# Nanobody mutations against a clostridial cupin

The target is a cupin domain-containing protein from Clostridia, possibly one domain of a longer chain. The binder is a 118-residue nanobody, numbered sequentially rather than by an antibody scheme.

Target sequence: MIRRKDELTKVVGPIEGGKGNITRELLIEGDELKNQAKVFAKLSVPVGGSVGLHEHNKDYEVYYILSGKGEVLDGDKIVQVNEGDVVYAINTKHYIENIGDEELVFLAVIINL

Starting nanobody: QVQLVESGGGLVQPGGSLRLSCAASGFTFSKFMMNWYRQVPGQGLEWVTSILRFGGTNYADSVKGRFTVSRDNPKSTVSLQMNSLKPEDTGVYYCMALGQPSDGGEHWGQGTQVTVSS

This is the structural model for those sequences.
Amino acid sequence: MIRRKDELTKVVGPIEGGKGNITRELLIEGDELKNQAKVFAKLSVPVGGSVGLHEHNKDYEVYYILSGKGEVLDGDKIVQVNEGDVVYAINTKHYIENIGDEELVFLAVIINL
Amino acid sequence: QVQLVESGGGLVQPGGSLRLSCAASGFTFSKFMMNWYRQVPGQGLEWVTSILRFGGTNYADSVKGRFTVSRDNPKSTVSLQMNSLKPEDTGVYYCMALGQPSDGGEHWGQGTQVTVSS
Repeated sequence: MIRRKDELTKVVGPIEGGKGNITRELLIEGDELKNQAKVFAKLSVPVGGSVGLHEHNKDYEVYYILSGKGEVLDGDKIVQVNEGDVVYAINTKHYIENIGDEELVFLAVIINL
Repeated sequence: QVQLVESGGGLVQPGGSLRLSCAASGFTFSKFMMNWYRQVPGQGLEWVTSILRFGGTNYADSVKGRFTVSRDNPKSTVSLQMNSLKPEDTGVYYCMALGQPSDGGEHWGQGTQVTVSS
């Protein structure tokens, strides 16, 4: 099965109390996730926008940064992330905020433990 | 010198309201995520709420819908509006700033006492 880019389900709105409307393009969804993942999506965060602070306890999250400049909580430290960087969050609170002057785009995957 | 100074604490009856304020100096406030923590008697330090550089917020379940965090970057202040206060909200409330290590990392205030009692 091939899904074309113009056929992707789009969900627009705030995520986890973050600022701005985040566009989630669902790459695979529903039964395609095989109960192994909760999210497999491309996220687009507007300038000054964010995915709010949230926690993973029975899953883990990976961001792969496709473009833009972000700021994340990595453990107890605030860290800048750029294109090509990978964020891995398990058993911790984290967020991502667009600190650049262009759209922040990343792949987001949440895997069940 | 980095300073975070909390104010607005006090004694209030159950169901009452308080507004806490935290004034920051000595660092670039707009580059920092701001946090409120509380030390509850007989328990450890508890996270209450956070506000991101550009205004994204999140709350502990125990305070959601009753507390509202806000920030004023030009004035270098963060505020916590606490409504419908309960005895369980009694504690010392701390303001905490978190930024990149190159911007100074982590800073804590000295705390302000909130007591909710009849």

The target's site combines strands and loops. It offers a glycine-rich loop around Gly17, the acidic side chains of Glu71, Asp76 and Glu97, and greasy surfaces at Leu53, Ile78, Tyr95 and Ile99.

Every structure and outcome here is a model's prediction, plausible but untested by experiment. Each round changes the baseline, meaning the best design so far, and is judged against it.

## 1. M33F

What happens when Met33 in the binder's CDR1 becomes phenylalanine?

M33F is a much poorer predicted binder. Met33 lies against target Leu53 and Tyr95, whereas the variant cannot be placed reliably. A rigid ring may fit badly where a flexible chain can bend into place.

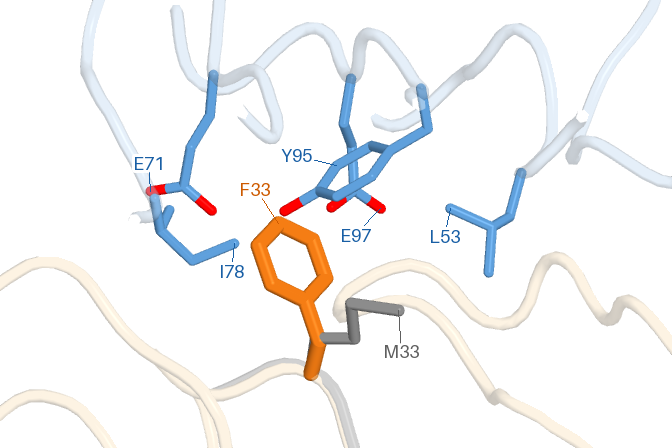
M33F laid onto the earlier pose near target Leu53 and Tyr95, with the old side chain gray, the new one orange and target residues blue. Each close-up shows one of several predicted models, with close polar atoms joined by dashes; a bond that most other predictions lack is treated as absent in the text.

## 2. N58L

How does leucine fare in place of Asn58 in CDR2?

The mutation is computed to be strongly unfavorable. Asn58 touches target Leu53 and hydrogen-bonds to its backbone. With leucine, no dependable pose emerges, perhaps because a bulky, forked, nonpolar tip sits poorly beside that backbone.

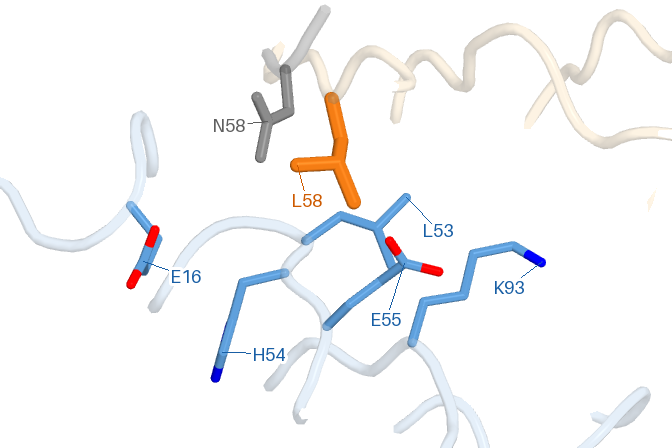
N58L near target Glu16, Leu53 and His54.

## 3. G56D

What does aspartate do at Gly56 in CDR2?

G56D makes a far poorer predicted binder. Gly56 only grazes target Gly17, Gly18, Lys19 and Ser50, and the variant's placement is uncertain. A charged side chain may have no room so near the target's loop.

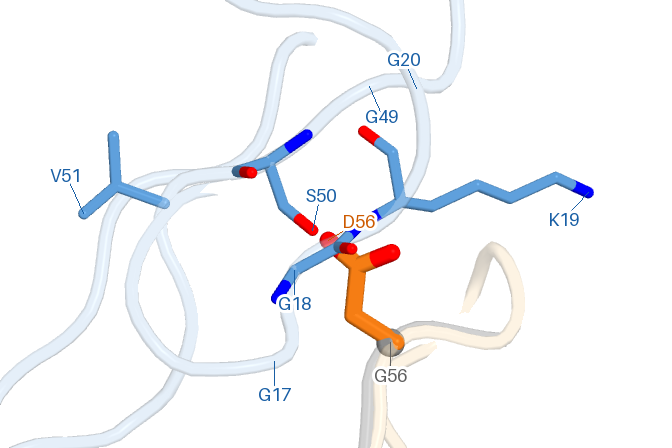
G56D laid onto the earlier pose, near target Gly17, Gly18, Lys19 and Ser50.

## 4. G56S

And serine at the same position?

This too is computed to be strongly unfavorable, again without a trustworthy pose. Serine is small and neutral, so charge alone cannot explain both results. Glycine probably allows a close approach or a backbone turn that side chains hinder.

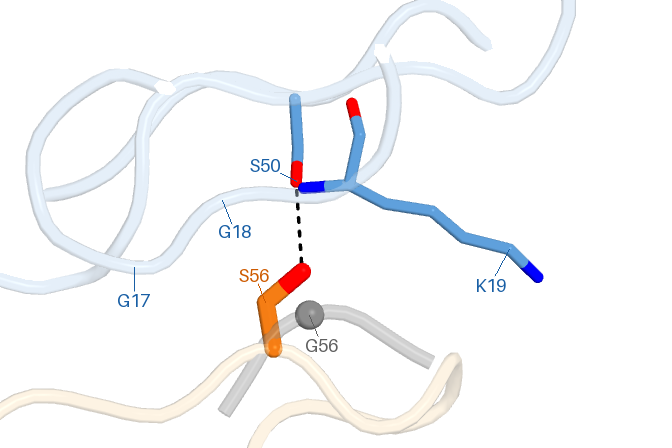
G56S beside target Gly17, Gly18, Lys19 and Ser50.

## 5. F54H

What follows when Phe54 in CDR2 becomes histidine?

Predicted binding is much poorer. Phe54 rests against target Gly48, Glu97 and Ile99, with backbone hydrogen bonds to Lys19 and Glu97. The variant finds no settled position, suggesting that a smaller, more polar ring covers this patch inadequately.

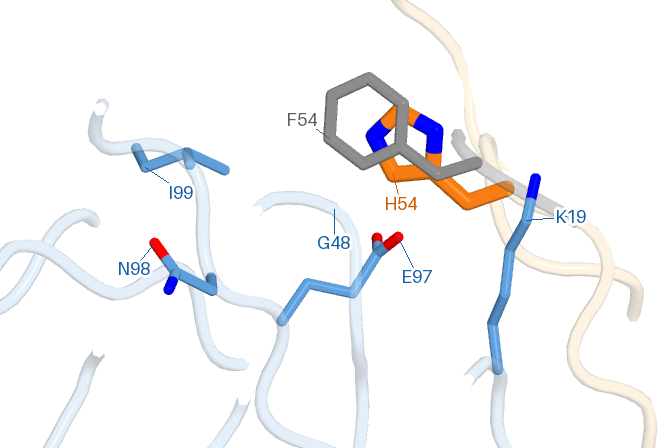
F54H near target Lys19, Gly48, Glu97 and Ile99.

## 6. Q100S

What is the effect of serine at Gln100 in CDR3?

Q100S is computed to be highly unfavorable. Gln100 hydrogen-bonds to target Glu71 and leans on Ile78, while the variant has no reliable pose. Serine can donate a hydrogen bond but is probably too short to reach these partners.

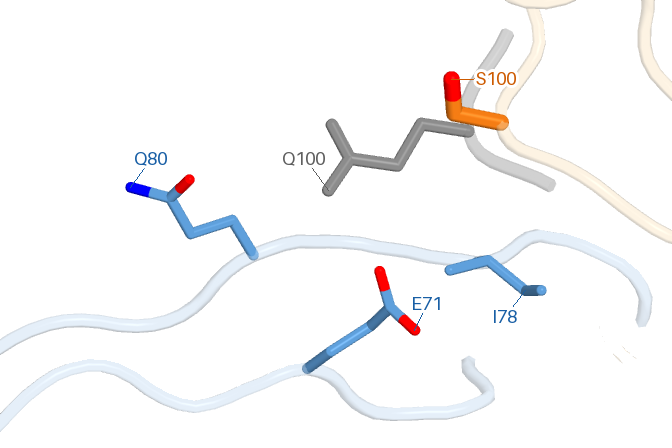
Q100S near target Glu71, Ile78 and Gln80.

## 7. E106K

What comes of reversing the charge of Glu106 in CDR3?

E106K is a better predicted binder and becomes the baseline. Glu106 has no consistent contact with the target, and Lys106 just brushes target Asp76. With so little direct contact, the gain plausibly comes from exchanging repulsion for attraction near an acidic loop.

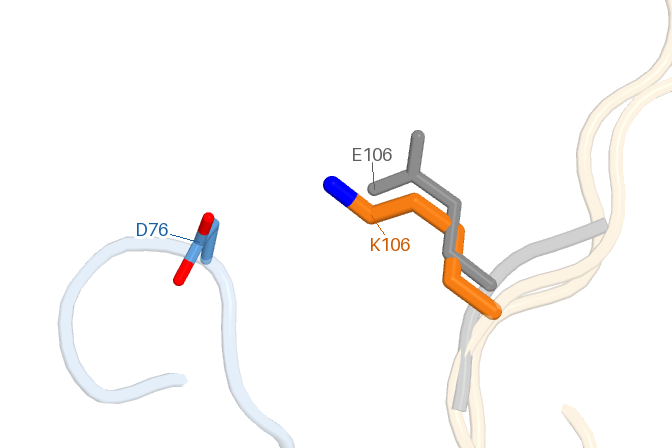
E106K with target Asp76.

## 8. F54I

How does isoleucine perform at binder position 54?

It gives a far poorer predicted binder. Phe54's fit against target Gly48, Glu97 and Ile99 gives way to an uncertain pose. Being hydrophobic is evidently not enough, and a branched chain may be a poor substitute for a broad, flat ring.

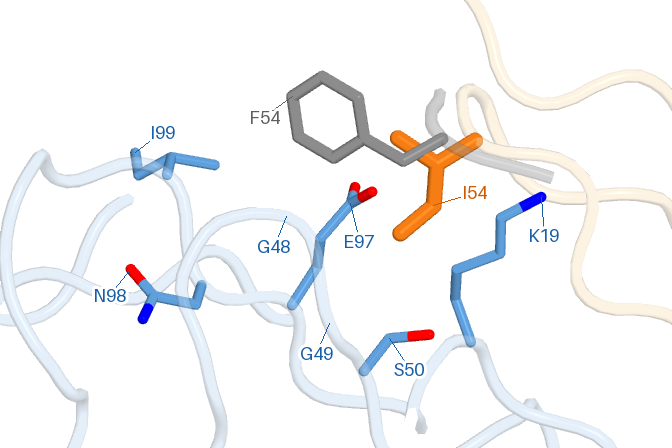
F54I near target Gly48, Glu97 and Ile99.

## 9. F54L

What about leucine there?

F54L is also computed to be strongly unfavorable. Leu54 still meets target Gly48 and Glu97, and its backbone bonds to Lys19 and Glu97. However, it misses Ile99, and binder Arg53 loses its backbone hydrogen bond to target Glu97. The phenyl ring may both cover the patch and steady its neighbor.

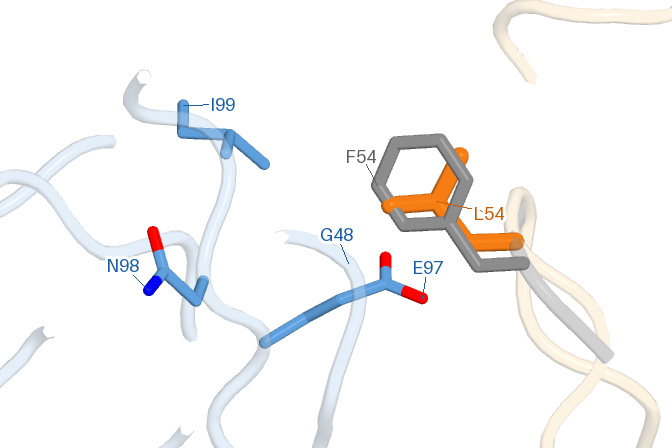
F54L beside target Gly48, Glu97 and Ile99.

## 10. N58M

What happens with methionine at binder position 58?

Predicted binding is essentially unchanged, so Asn58 stays. Met58 gives up the hydrogen bond to the backbone of target Leu53 and instead lies along Gly52 and Leu53. The bond is therefore dispensable in the model, and an unbranched chain may adapt where leucine cannot.

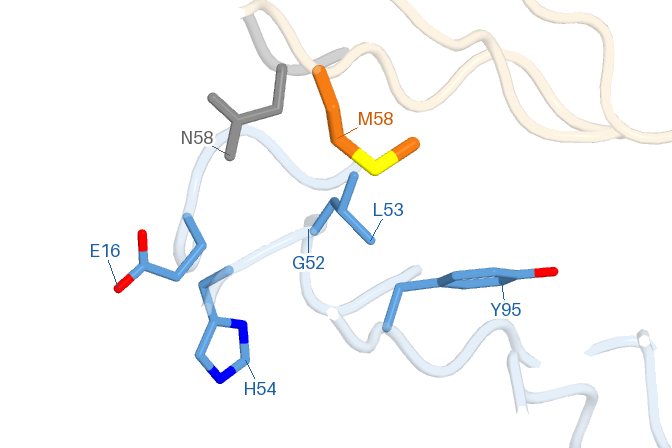
N58M beside target Gly52 and Leu53.

## 11. N58S

And serine at position 58?

N58S is a much better predicted binder and joins E106K in the baseline. Like asparagine, Ser58 hydrogen-bonds to the backbone of target Leu53, and it also nestles against that residue. Binder Arg53 gains contact with target Ile99. A shorter side chain may keep the bond while letting CDR2 sit closer.

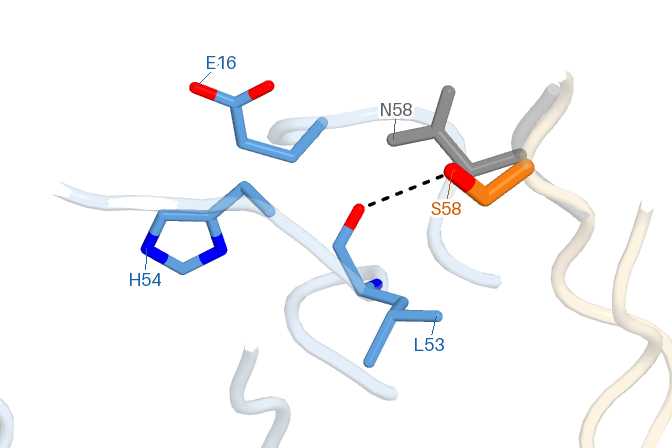
N58S near target Glu16, Leu53 and His54.

## 12. L98V

What does shortening Leu98 in CDR3 to valine do?

The mutation is computed to be unfavorable. Both side chains touch target Ile78, but in the variant binder Arg53 loses contact with target Ile99. Valine's shorter reach may loosen the fit, though the contacts do not settle the cause.

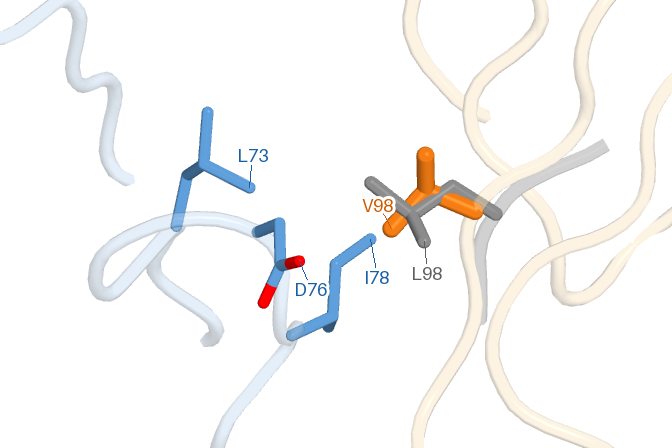
L98V near target Leu73, Asp76 and Ile78.

## 13. M33G

What if binder Met33 becomes glycine?

M33G is a far poorer predicted binder, with no dependable pose. Glycine removes the side chain that meets target Leu53 and Tyr95, probably leaving a hollow in the interface and perhaps making the binder's backbone more mobile.

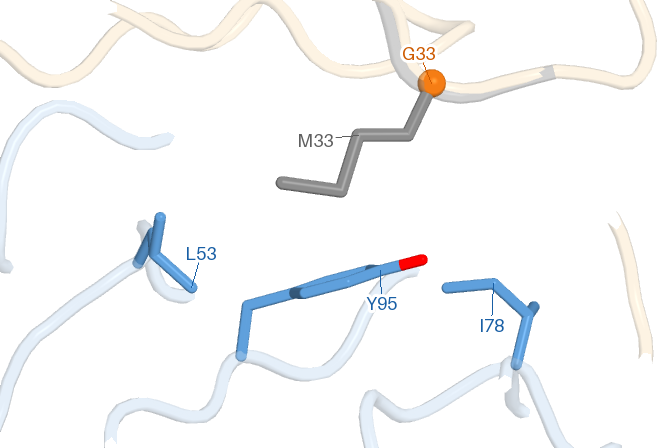
M33G laid onto the earlier pose, near target Leu53, Ile78 and Tyr95.

## 14. R53I

How does isoleucine fare in place of Arg53 in CDR2?

R53I is computed to be strongly unfavorable. Arg53 forms a salt bridge with target Glu71, bonds to Glu97 through the backbone and touches Ile99. The variant cannot be positioned with confidence, likely because isoleucine lacks the length and charge to pair with the acid.

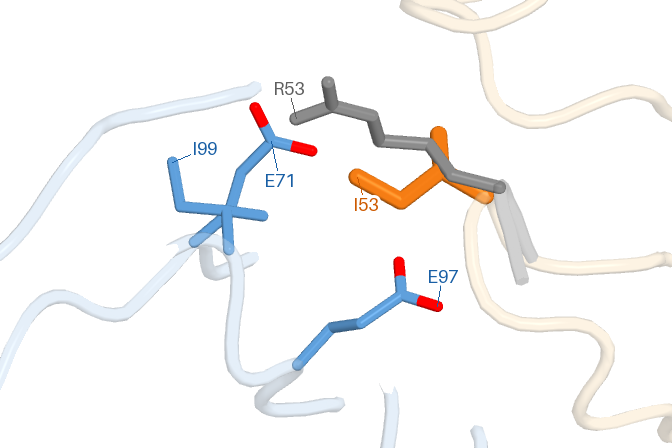
R53I laid onto the earlier pose, near target Glu71, Glu97 and Ile99.

## 15. F54T

What results from threonine at binder position 54?

This variant is a much poorer predicted binder, and its pose is unresolved. Small and polar, threonine presumably cannot span target Gly48, Glu97 and Ile99 as Phe54 does. Together with histidine, isoleucine and leucine, it points to a need for a large, flat, nonpolar face.

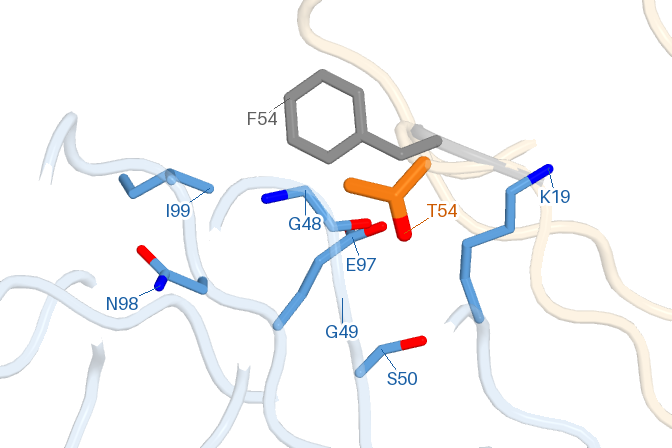
F54T laid onto the earlier pose, near target Gly48, Glu97 and Ile99.

## 16. M33F

How does M33F behave on the N58S/E106K baseline?

It is again computed to be strongly unfavorable. This time there is a pose: Phe33 keeps methionine's contacts with target Leu53 and Tyr95 and adds Ile78. Binder Leu98 gains target Asp76, but binder Arg53 loses target Ile99. The ring may shift the interface, so that extra contacts bring a worse overall fit.

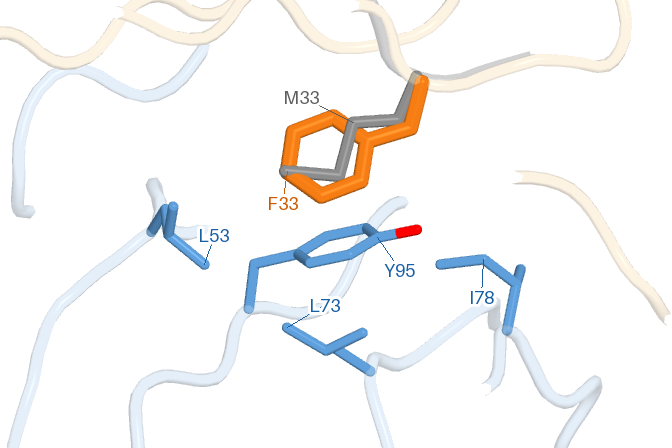
M33F among target Leu53, Leu73, Ile78 and Tyr95.

## 17. L52F

What happens when Leu52 in CDR2 becomes phenylalanine?

L52F yields a far poorer predicted binder. Leu52 sits against target Tyr95 and Glu97, while Phe52 keeps Tyr95 and trades Glu97 for Ser50, Gly52 and Leu53. Binder Phe54 gains a backbone bond to target Lys19, but binder Thr57 loses its backbone-to-backbone bond with target Gly17. The added bulk probably displaces CDR2.

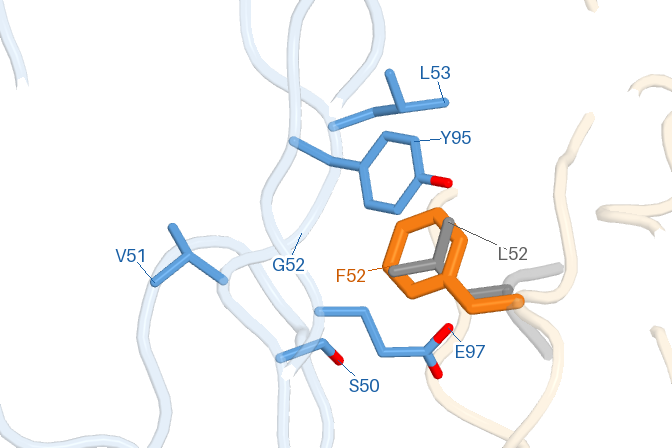
L52F near target Ser50, Gly52, Leu53, Tyr95 and Glu97.

## 18. Q100R

What does arginine do at binder position 100?

Q100R is computed to be roughly neutral, and Gln100 stays. Arg100 replaces the hydrogen bond to target Glu71 with a salt bridge, keeps Ile78 and adds a hydrogen bond to Gln80. Meanwhile binder Arg53 loses target Ile99, which may offset those gains. Taken with serine, this suggests that reach matters more than charge here.

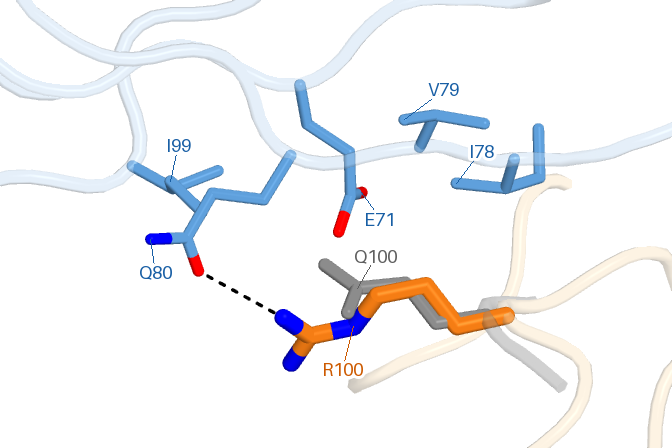
Q100R near target Glu71, Ile78 and Gln80.

## 19. L98M

How does methionine compare with binder Leu98?

It is about as good a predicted binder, so Leu98 is retained. Met98 keeps target Ile78 and extends to Leu73 and Asp76, without a net benefit. Given the valine result, leucine's length seems sufficient, and methionine's greater flexibility may cancel its wider coverage.

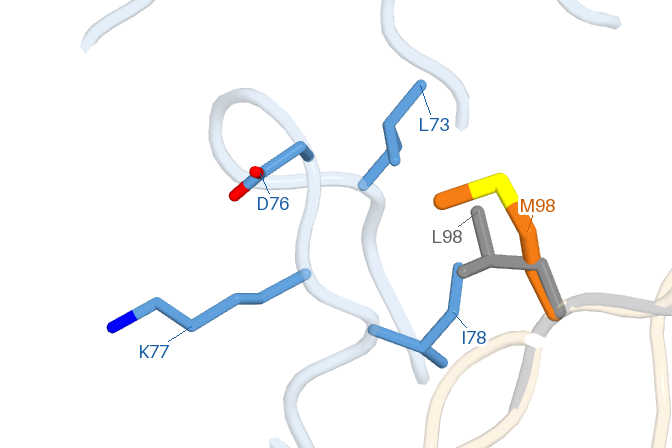
L98M beside target Leu73, Asp76 and Ile78.

## The resulting design

The best design is N58S/E106K, a much better predicted binder than the starting nanobody, with a confidently modelled interface.

Final nanobody: QVQLVESGGGLVQPGGSLRLSCAASGFTFSKFMMNWYRQVPGQGLEWVTSILRFGGTSYADSVKGRFTVSRDNPKSTVSLQMNSLKPEDTGVYYCMALGQPSDGGKHWGQGTQVTVSS

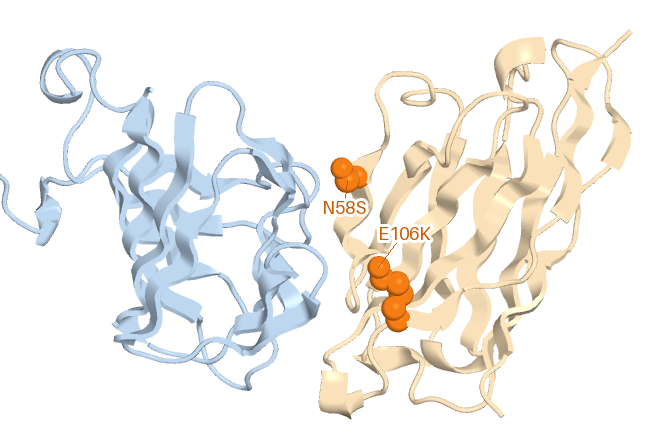
The final complex, with the target pale blue, the binder pale orange and the side chains changed by N58S/E106K as orange spheres.

## What this target wants from a binder

The predictions favor a closely fitted CDR2. Binder Arg53 supplies a long, positive partner for target Glu71, and Phe54 a flat, nonpolar ring across target Gly48, Glu97 and Ile99. Binder position 56 does best as glycine, beside the Thr57 backbone that bonds to target Gly17. At binder position 58, small, polar serine is preferred against the backbone of target Leu53.

Around target Leu53 and Tyr95, the model favors medium-sized, nonaromatic hydrophobic side chains, namely binder Met33 and Leu52. The binder's framework Trp47 also meets target Leu53 and Lys93, though no round tests it. In CDR3, leucine or methionine at 98 suits target Ile78, a long hydrogen-bond donor at 100 reaches target Glu71, and lysine beats glutamate at 106, near target Asp76.

The predictions argue against phenylalanine at binder positions 33 and 52, leucine at 58, even a small side chain at 56, and shortening 33, 53, 54, 98 or 100. Additional contacts alone are no sign of better predicted binding, especially when existing ones are disturbed.